# Substitutions in a nanobody directed against a bacterial acyl carrier protein

The nanobody studied here covers a largely helical surface of a bacterial acyl carrier protein, where a small hydrophobic patch lies among many acidic side chains. Every structure and outcome below comes from computation, and none has been tested by experiment.

Target sequence: MDNQEIQNQVFAIISEKLDKKVSEISEKLNKNVSEISLMNDLGADSLDSVELVMGLEEKFDISIEDEKVEELKTIGDIVSYISANITTKG

Starting nanobody (VHH): QVQLVESGGGLVQAGGSLRLSCAASGFTFGIRLMRWYRQAPGKEREWVAAILVSSGRTYYADSVKGRFTISRDNAKNTVYLQMNSLKPEDTAVYYCNVVVRDPYGRYEHYWGQGTQVTVSA

Residues are numbered sequentially along each chain, not by an antibody scheme. Substitutions are always in the binder, and each mutant is made from, and compared with, the best design so far.

## 1. Arg57 to Leu and His109 to Arg

Arg57, in CDR2, lies against the target's Asp66 and Glu67, while His109, in CDR3, has no stable contact. The mutant ranks about the same, so the starting design stays. Leu57 still touches Asp66, and Arg109 forms a salt bridge with the target's Glu51 but approaches its Lys17. Attraction and repulsion may cancel.

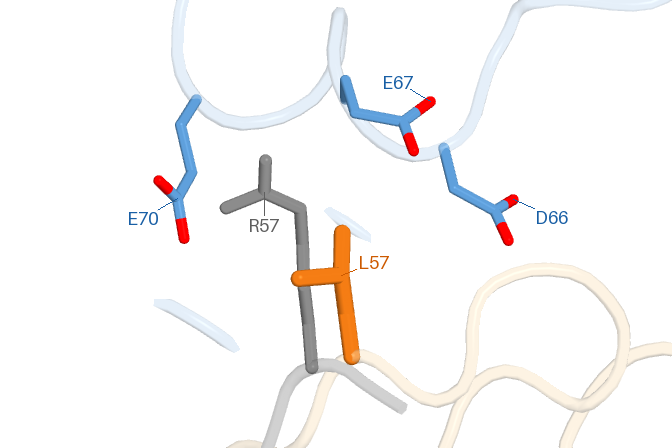
Arg57 to Leu beside Asp66, Glu67 and Glu70, with the old side chain gray, the new one orange and target residues blue. Throughout, dashed lines are the polar contacts of just the one model drawn; only those that persist from model to model count as bonds in the text.

## 2. Leu52 to Tyr and Arg57 to Leu

Both CDR2 residues rest on the target's Asp66, and Arg57 also meets Glu67. The modelled interface improves, and both substitutions are carried forward. Tyr52 reaches the target's Val50 as well as Asp66, while Leu57 keeps both of the arginine's partners. The larger ring plausibly covers more hydrophobic surface, although its contribution is not isolated.

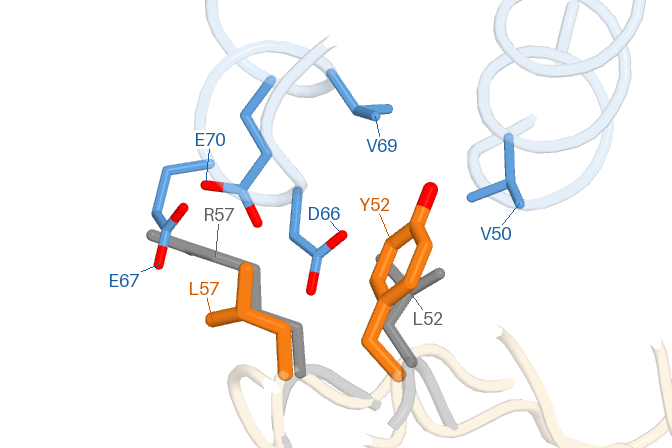
Leu52 to Tyr and Arg57 to Leu, with target Val50, Asp66, Glu67 and Val69.

## 3. Tyr52 to Arg

Tyr52 spans the target's Val50 and Asp66. With arginine here, predicted affinity decreases sharply, and tyrosine stays. Arg52 pairs with the target's Glu57 and Asp66 but leaves Val50, and the binder's Arg32 loses its bonds to Asp66 and the Ile64 backbone. The two arginines probably compete for the same acids.

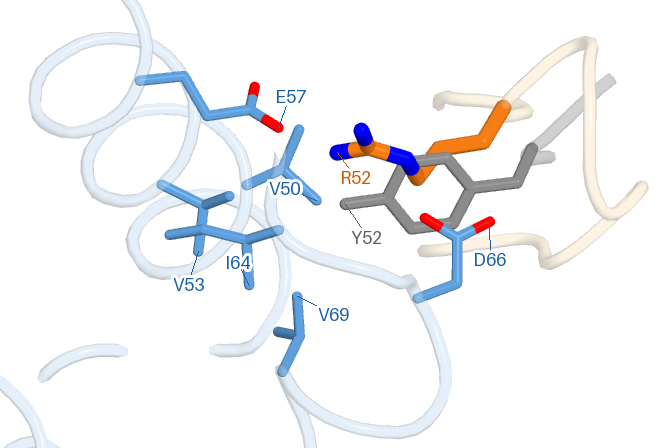
Tyr52 to Arg among target Val50, Glu57, Ile64 and Asp66.

## 4. Leu57 to Gln and Tyr59 to Glu

Leu57 contacts the target's Asp66 and Glu67. Tyr59, also in CDR2, covers target Ser46, Val50 and Glu70, hydrogen-bonding to the last. The mutant ranks far worse and is discarded. It has no reliably placed complex to inspect, but a carboxylate near Glu70 would plausibly be repelled.

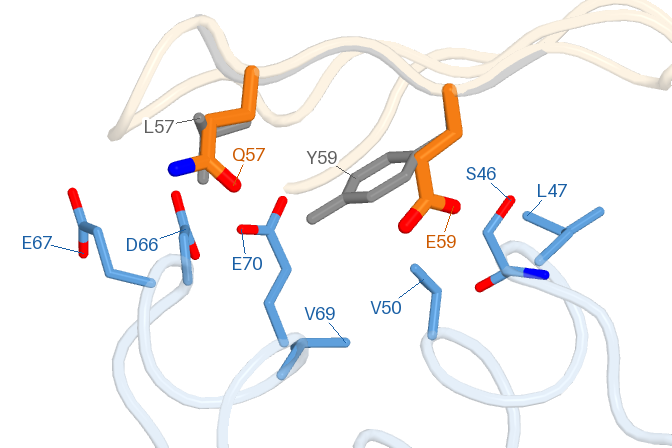
Leu57 to Gln and Tyr59 to Glu, laid onto the earlier pose near target Ser46, Val50, Asp66 and Glu70.

## 5. Leu33 to Phe and Ser54 to Arg

Leu33, in CDR1, sits on the target's Val50 and Met54, and Ser54, in CDR2, only grazes its Asp66. The pair is expected to reduce affinity and is not kept. Phe33 retains both partners, and Arg54 forms salt bridges with target Glu65, Asp66 and Glu67, so the contacts do not explain the loss.

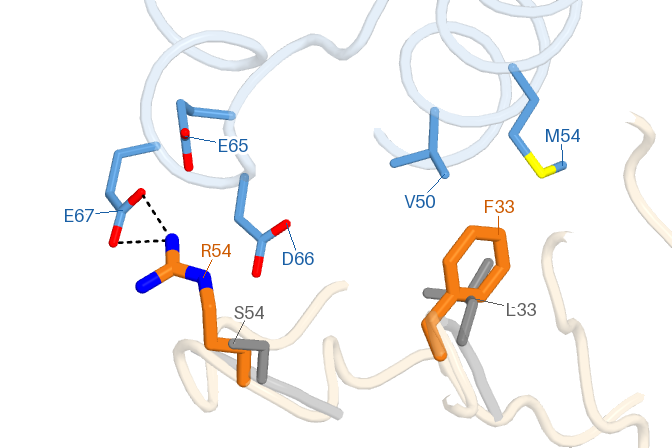
Leu33 to Phe and Ser54 to Arg, with target Val50, Met54, Glu65, Asp66 and Glu67.

## 6. Ser54 to Lys and Ser55 to Leu

Ser54 skims the target's Asp66, whereas its neighbour Ser55 hydrogen-bonds to it through both side chain and backbone. The modelled interface deteriorates severely, and both serines stay. The binder's position becomes uncertain. Leucine cannot replace the hydroxyl's bond, a possible cause, though the lysine may share responsibility.

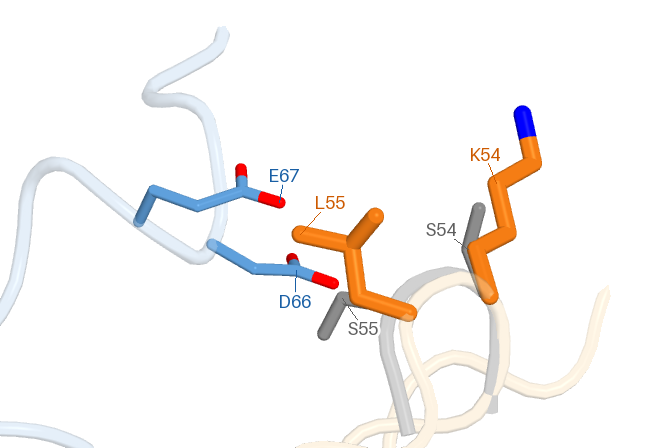
Ser54 to Lys and Ser55 to Leu, laid onto the earlier pose beside target Asp66 and Glu67.

## 7. Arg32 to Ser

Arg32, in CDR1, forms salt bridges with the target's Glu57 and Asp66 and a hydrogen bond to its Ile64 backbone. Serine brings a large predicted loss and is rejected. It holds no lasting contact, the binder shifts, and framework Trp47 no longer packs against the target's Asp45. The long, charged arginine appears to anchor the pose.

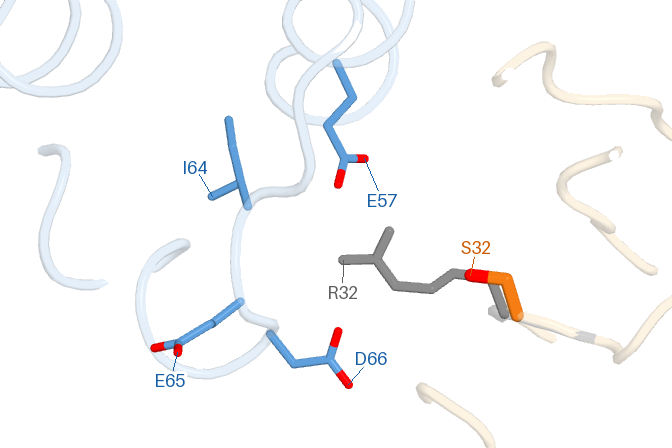
Arg32 to Ser, with target Glu57, Ile64 and Asp66.

## 8. Leu57 to Val and Tyr59 to Glu

Leu57 rests on the target's Asp66 and Glu67, and Tyr59 on its Ser46, Val50 and Glu70. Predicted affinity decreases steeply, and neither substitution is kept. As in mutant 4, no dependable pose emerges. The shared Glu59 is the natural suspect, but position 57 changes in both.

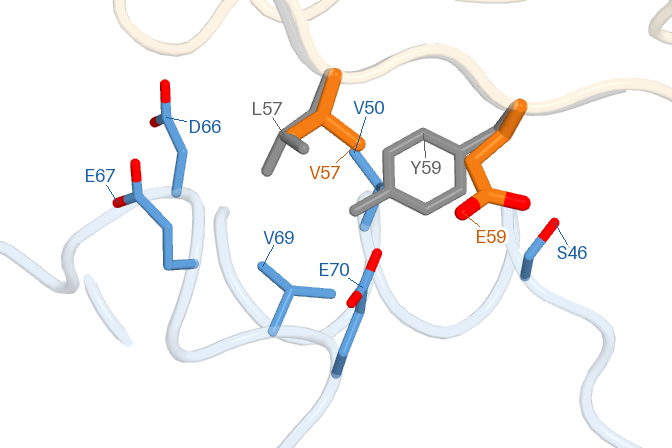
Leu57 to Val and Tyr59 to Glu, laid onto the earlier pose near target Val50, Asp66, Glu67 and Glu70.

## 9. Tyr59 to Lys and Tyr107 to Phe

Tyr59 hydrogen-bonds to the target's Glu70. Tyr107, in CDR3, lies across target Met54, Glu57 and Glu58, bonding to Glu57 and, through its backbone, to Glu58. This mutant ranks worse, so both tyrosines remain. Lys59 still touches Ser46 and Val50 and forms a salt bridge with Glu70, while Phe107 loses only the bond to Glu57. Either that missing hydroxyl or the loss of the ring at 59 could be responsible.

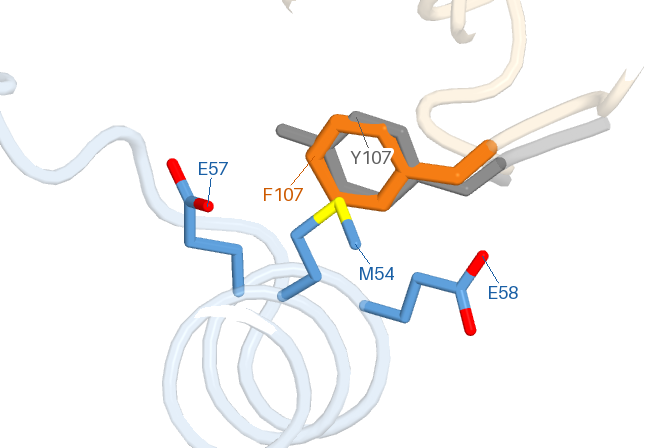
Tyr107 to Phe against target Met54, Glu57 and Glu58.

## 10. Tyr52 to Val

The Tyr52 ring touches the target's Val50 and Asp66. Valine is expected to reduce affinity greatly and is dropped. It reaches Val50 alone, and the binder's Leu57 loses Asp66 and Glu67, although Ser54 gains a hydrogen bond to Asp66. Together with mutant 3, this suggests that the position needs a side chain able to pack across both Val50 and Asp66.

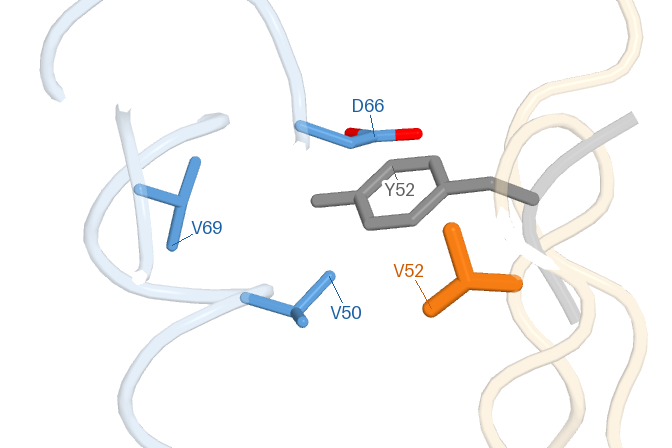
Tyr52 to Val, with target Val50, Asp66 and Val69.

## 11. Arg106 to Lys

Arg106, in CDR3, only brushes the target's Glu58. Predicted affinity is essentially unchanged, and the arginine stays. Lys106 settles against Glu58, but exchanging one cation for another at this marginal contact seems to matter little.

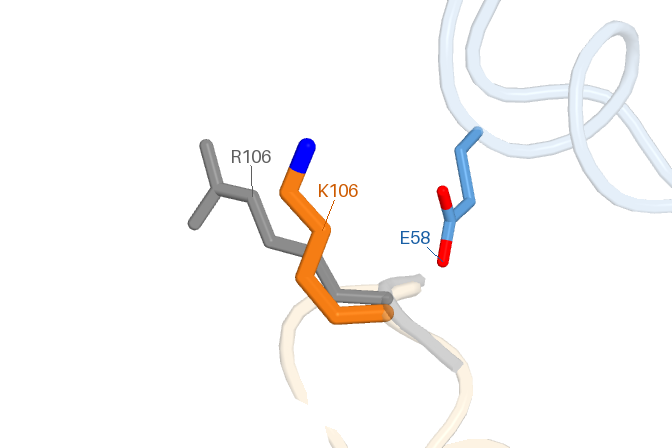
Arg106 to Lys beside target Glu58.

## 12. Arg35 to Asn and His109 to Arg

Arg35, in CDR1, lies on the target's Leu47 and forms a salt bridge with its Glu51, while His109 has no regular partner. The result is a predicted gain, and the mutant becomes the best design so far. Arg109 takes over Glu51, Asn35 scarcely reaches Leu47, and the binder's Trp47 stops packing on target Asp45. Mutant 1 contained Arg109 alongside Arg35 without a net gain, so Glu51 may be better served by a single arginine from CDR3.

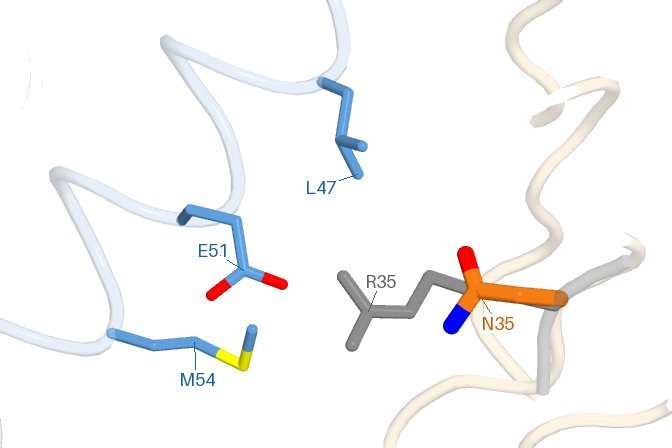
Arg35 to Asn, with target Leu47, Glu51 and Met54.

## 13. Tyr52 to His and Leu57 to Arg

Tyr52 now covers the target's Val50, Asp66 and Val69, and Leu57 its Asp66 and Glu67. The mutant ranks much worse and is set aside. No trustworthy complex is obtained. Since the starting design accommodates Arg57, the smaller, more polar histidine is the likelier cause, though the two are not separated.

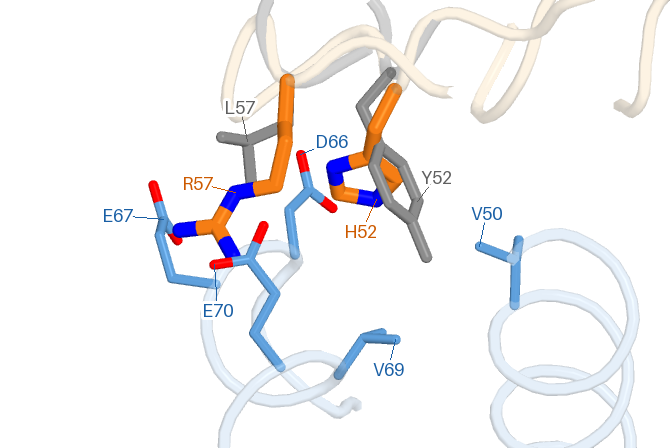
Tyr52 to His and Leu57 to Arg, laid onto the earlier pose near target Val50, Asp66, Glu67 and Val69.

## 14. Leu57 to His

Leu57 lies along the target's Asp66 and Glu67. With histidine, the modelled interface deteriorates markedly, so leucine is retained. His57 touches only Glu67. The binder's Tyr59 loses its bond to Glu70 and Val99 leaves Met54, although Leu33 and Trp47 gain contacts. The rigid ring may fit less well than a flexible leucine or arginine, disturbing the wider interface.

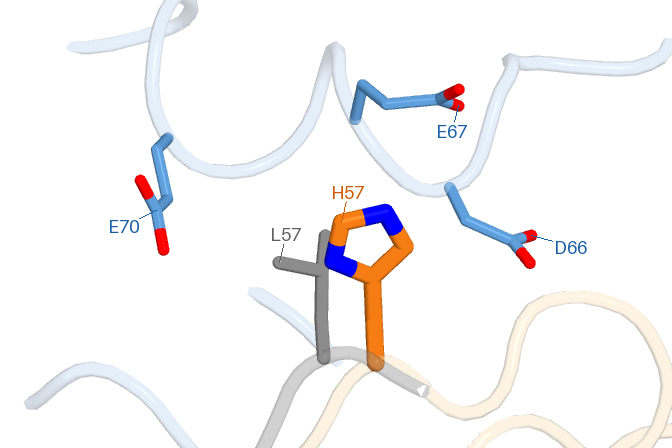
Leu57 to His, with target Asp66, Glu67 and Glu70.

## 15. Val99 to Gln

Val99, in CDR3, contacts the target's Met54. The ranking hardly moves, and valine stays. Gln99 hydrogen-bonds to target Glu51 while the binder's Leu33 picks up Met54, apparently an even exchange.

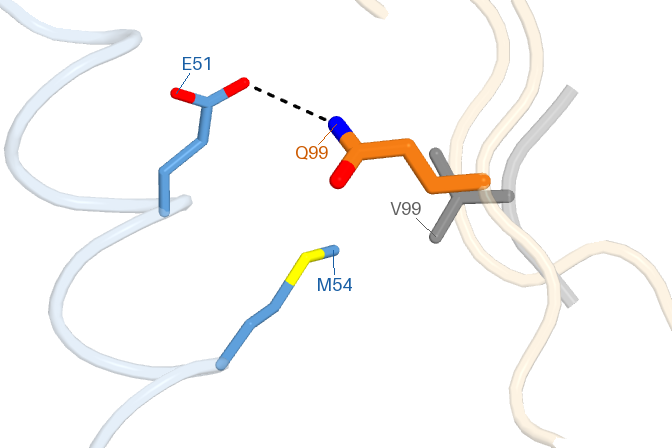
Val99 to Gln, with target Glu51 and Met54.

## 16. Asn35 to Ile

Asn35 makes only a glancing contact with the target's Leu47. With isoleucine, predicted affinity increases, and the substitution is kept. Ile35 packs against Leu47, and the binder's Trp47 regains packing and a hydrogen bond with target Asp45. Matching one aliphatic side chain to another probably outweighs the loss of the Ser55 backbone bond to Asp66 and the Tyr59 bond to Glu70.

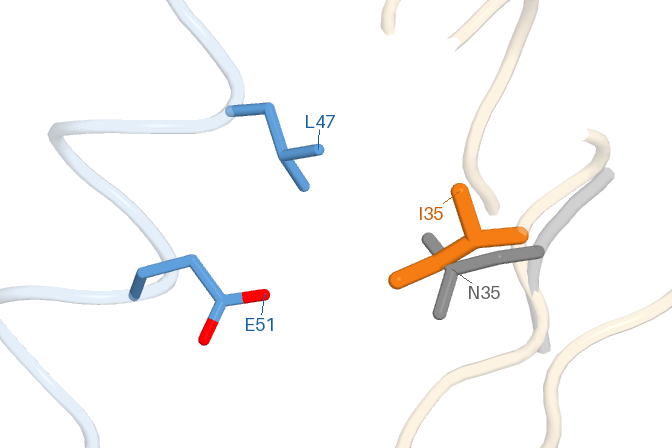
Asn35 to Ile, with target Leu47 and Glu51.

## What the predictions favor

Mutant 16 is the best design overall. It carries Ile35, Tyr52, Leu57 and Arg109, ranks far better than the start and has a confidently modelled interface.

Final sequence: QVQLVESGGGLVQAGGSLRLSCAASGFTFGIRLMIWYRQAPGKEREWVAAIYVSSGLTYYADSVKGRFTISRDNAKNTVYLQMNSLKPEDTAVYYCNVVVRDPYGRYERYWGQGTQVTVSA

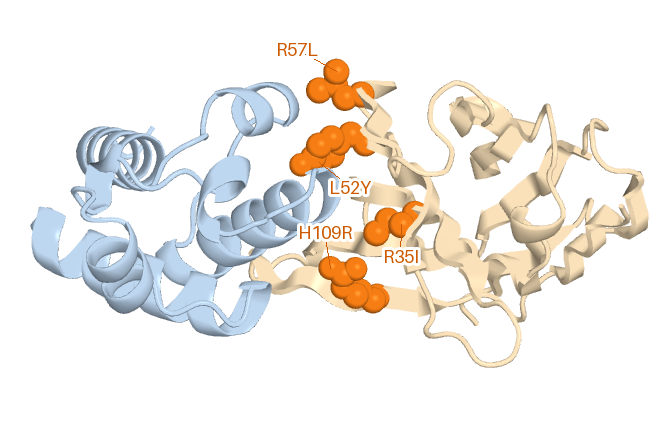
The final complex, with the target pale blue, the binder pale orange and side chains that differ from the start as orange spheres.

The predictions favor nonpolar cover for the target's hydrophobic patch: binder Ile35 on Leu47, Leu33 on Val50, and a large aromatic Tyr52 across Val50, Asp66 and Val69. Leu57 and Tyr59 extend this packing, and Trp47 and Tyr107 add rings that also hydrogen-bond.

The target's acids seem best met by a few well-placed partners: Arg32 for Glu57 and Asp66, Arg109 for Glu51, and the small Ser55 for Asp66. Binder Arg101 bonds to Ser63 and nearby target backbone, but is never varied. Binder positions 99 and 106 tolerate the alternatives tried.

The models argue against shortening Arg32, replacing Tyr52 with a small or charged residue, placing histidine at 57 and, less certainly, placing an acid at 59. Although the surface is acidic, extra positive charge is no dependable route to higher predicted affinity, because several mutants gain salt bridges and still rank worse.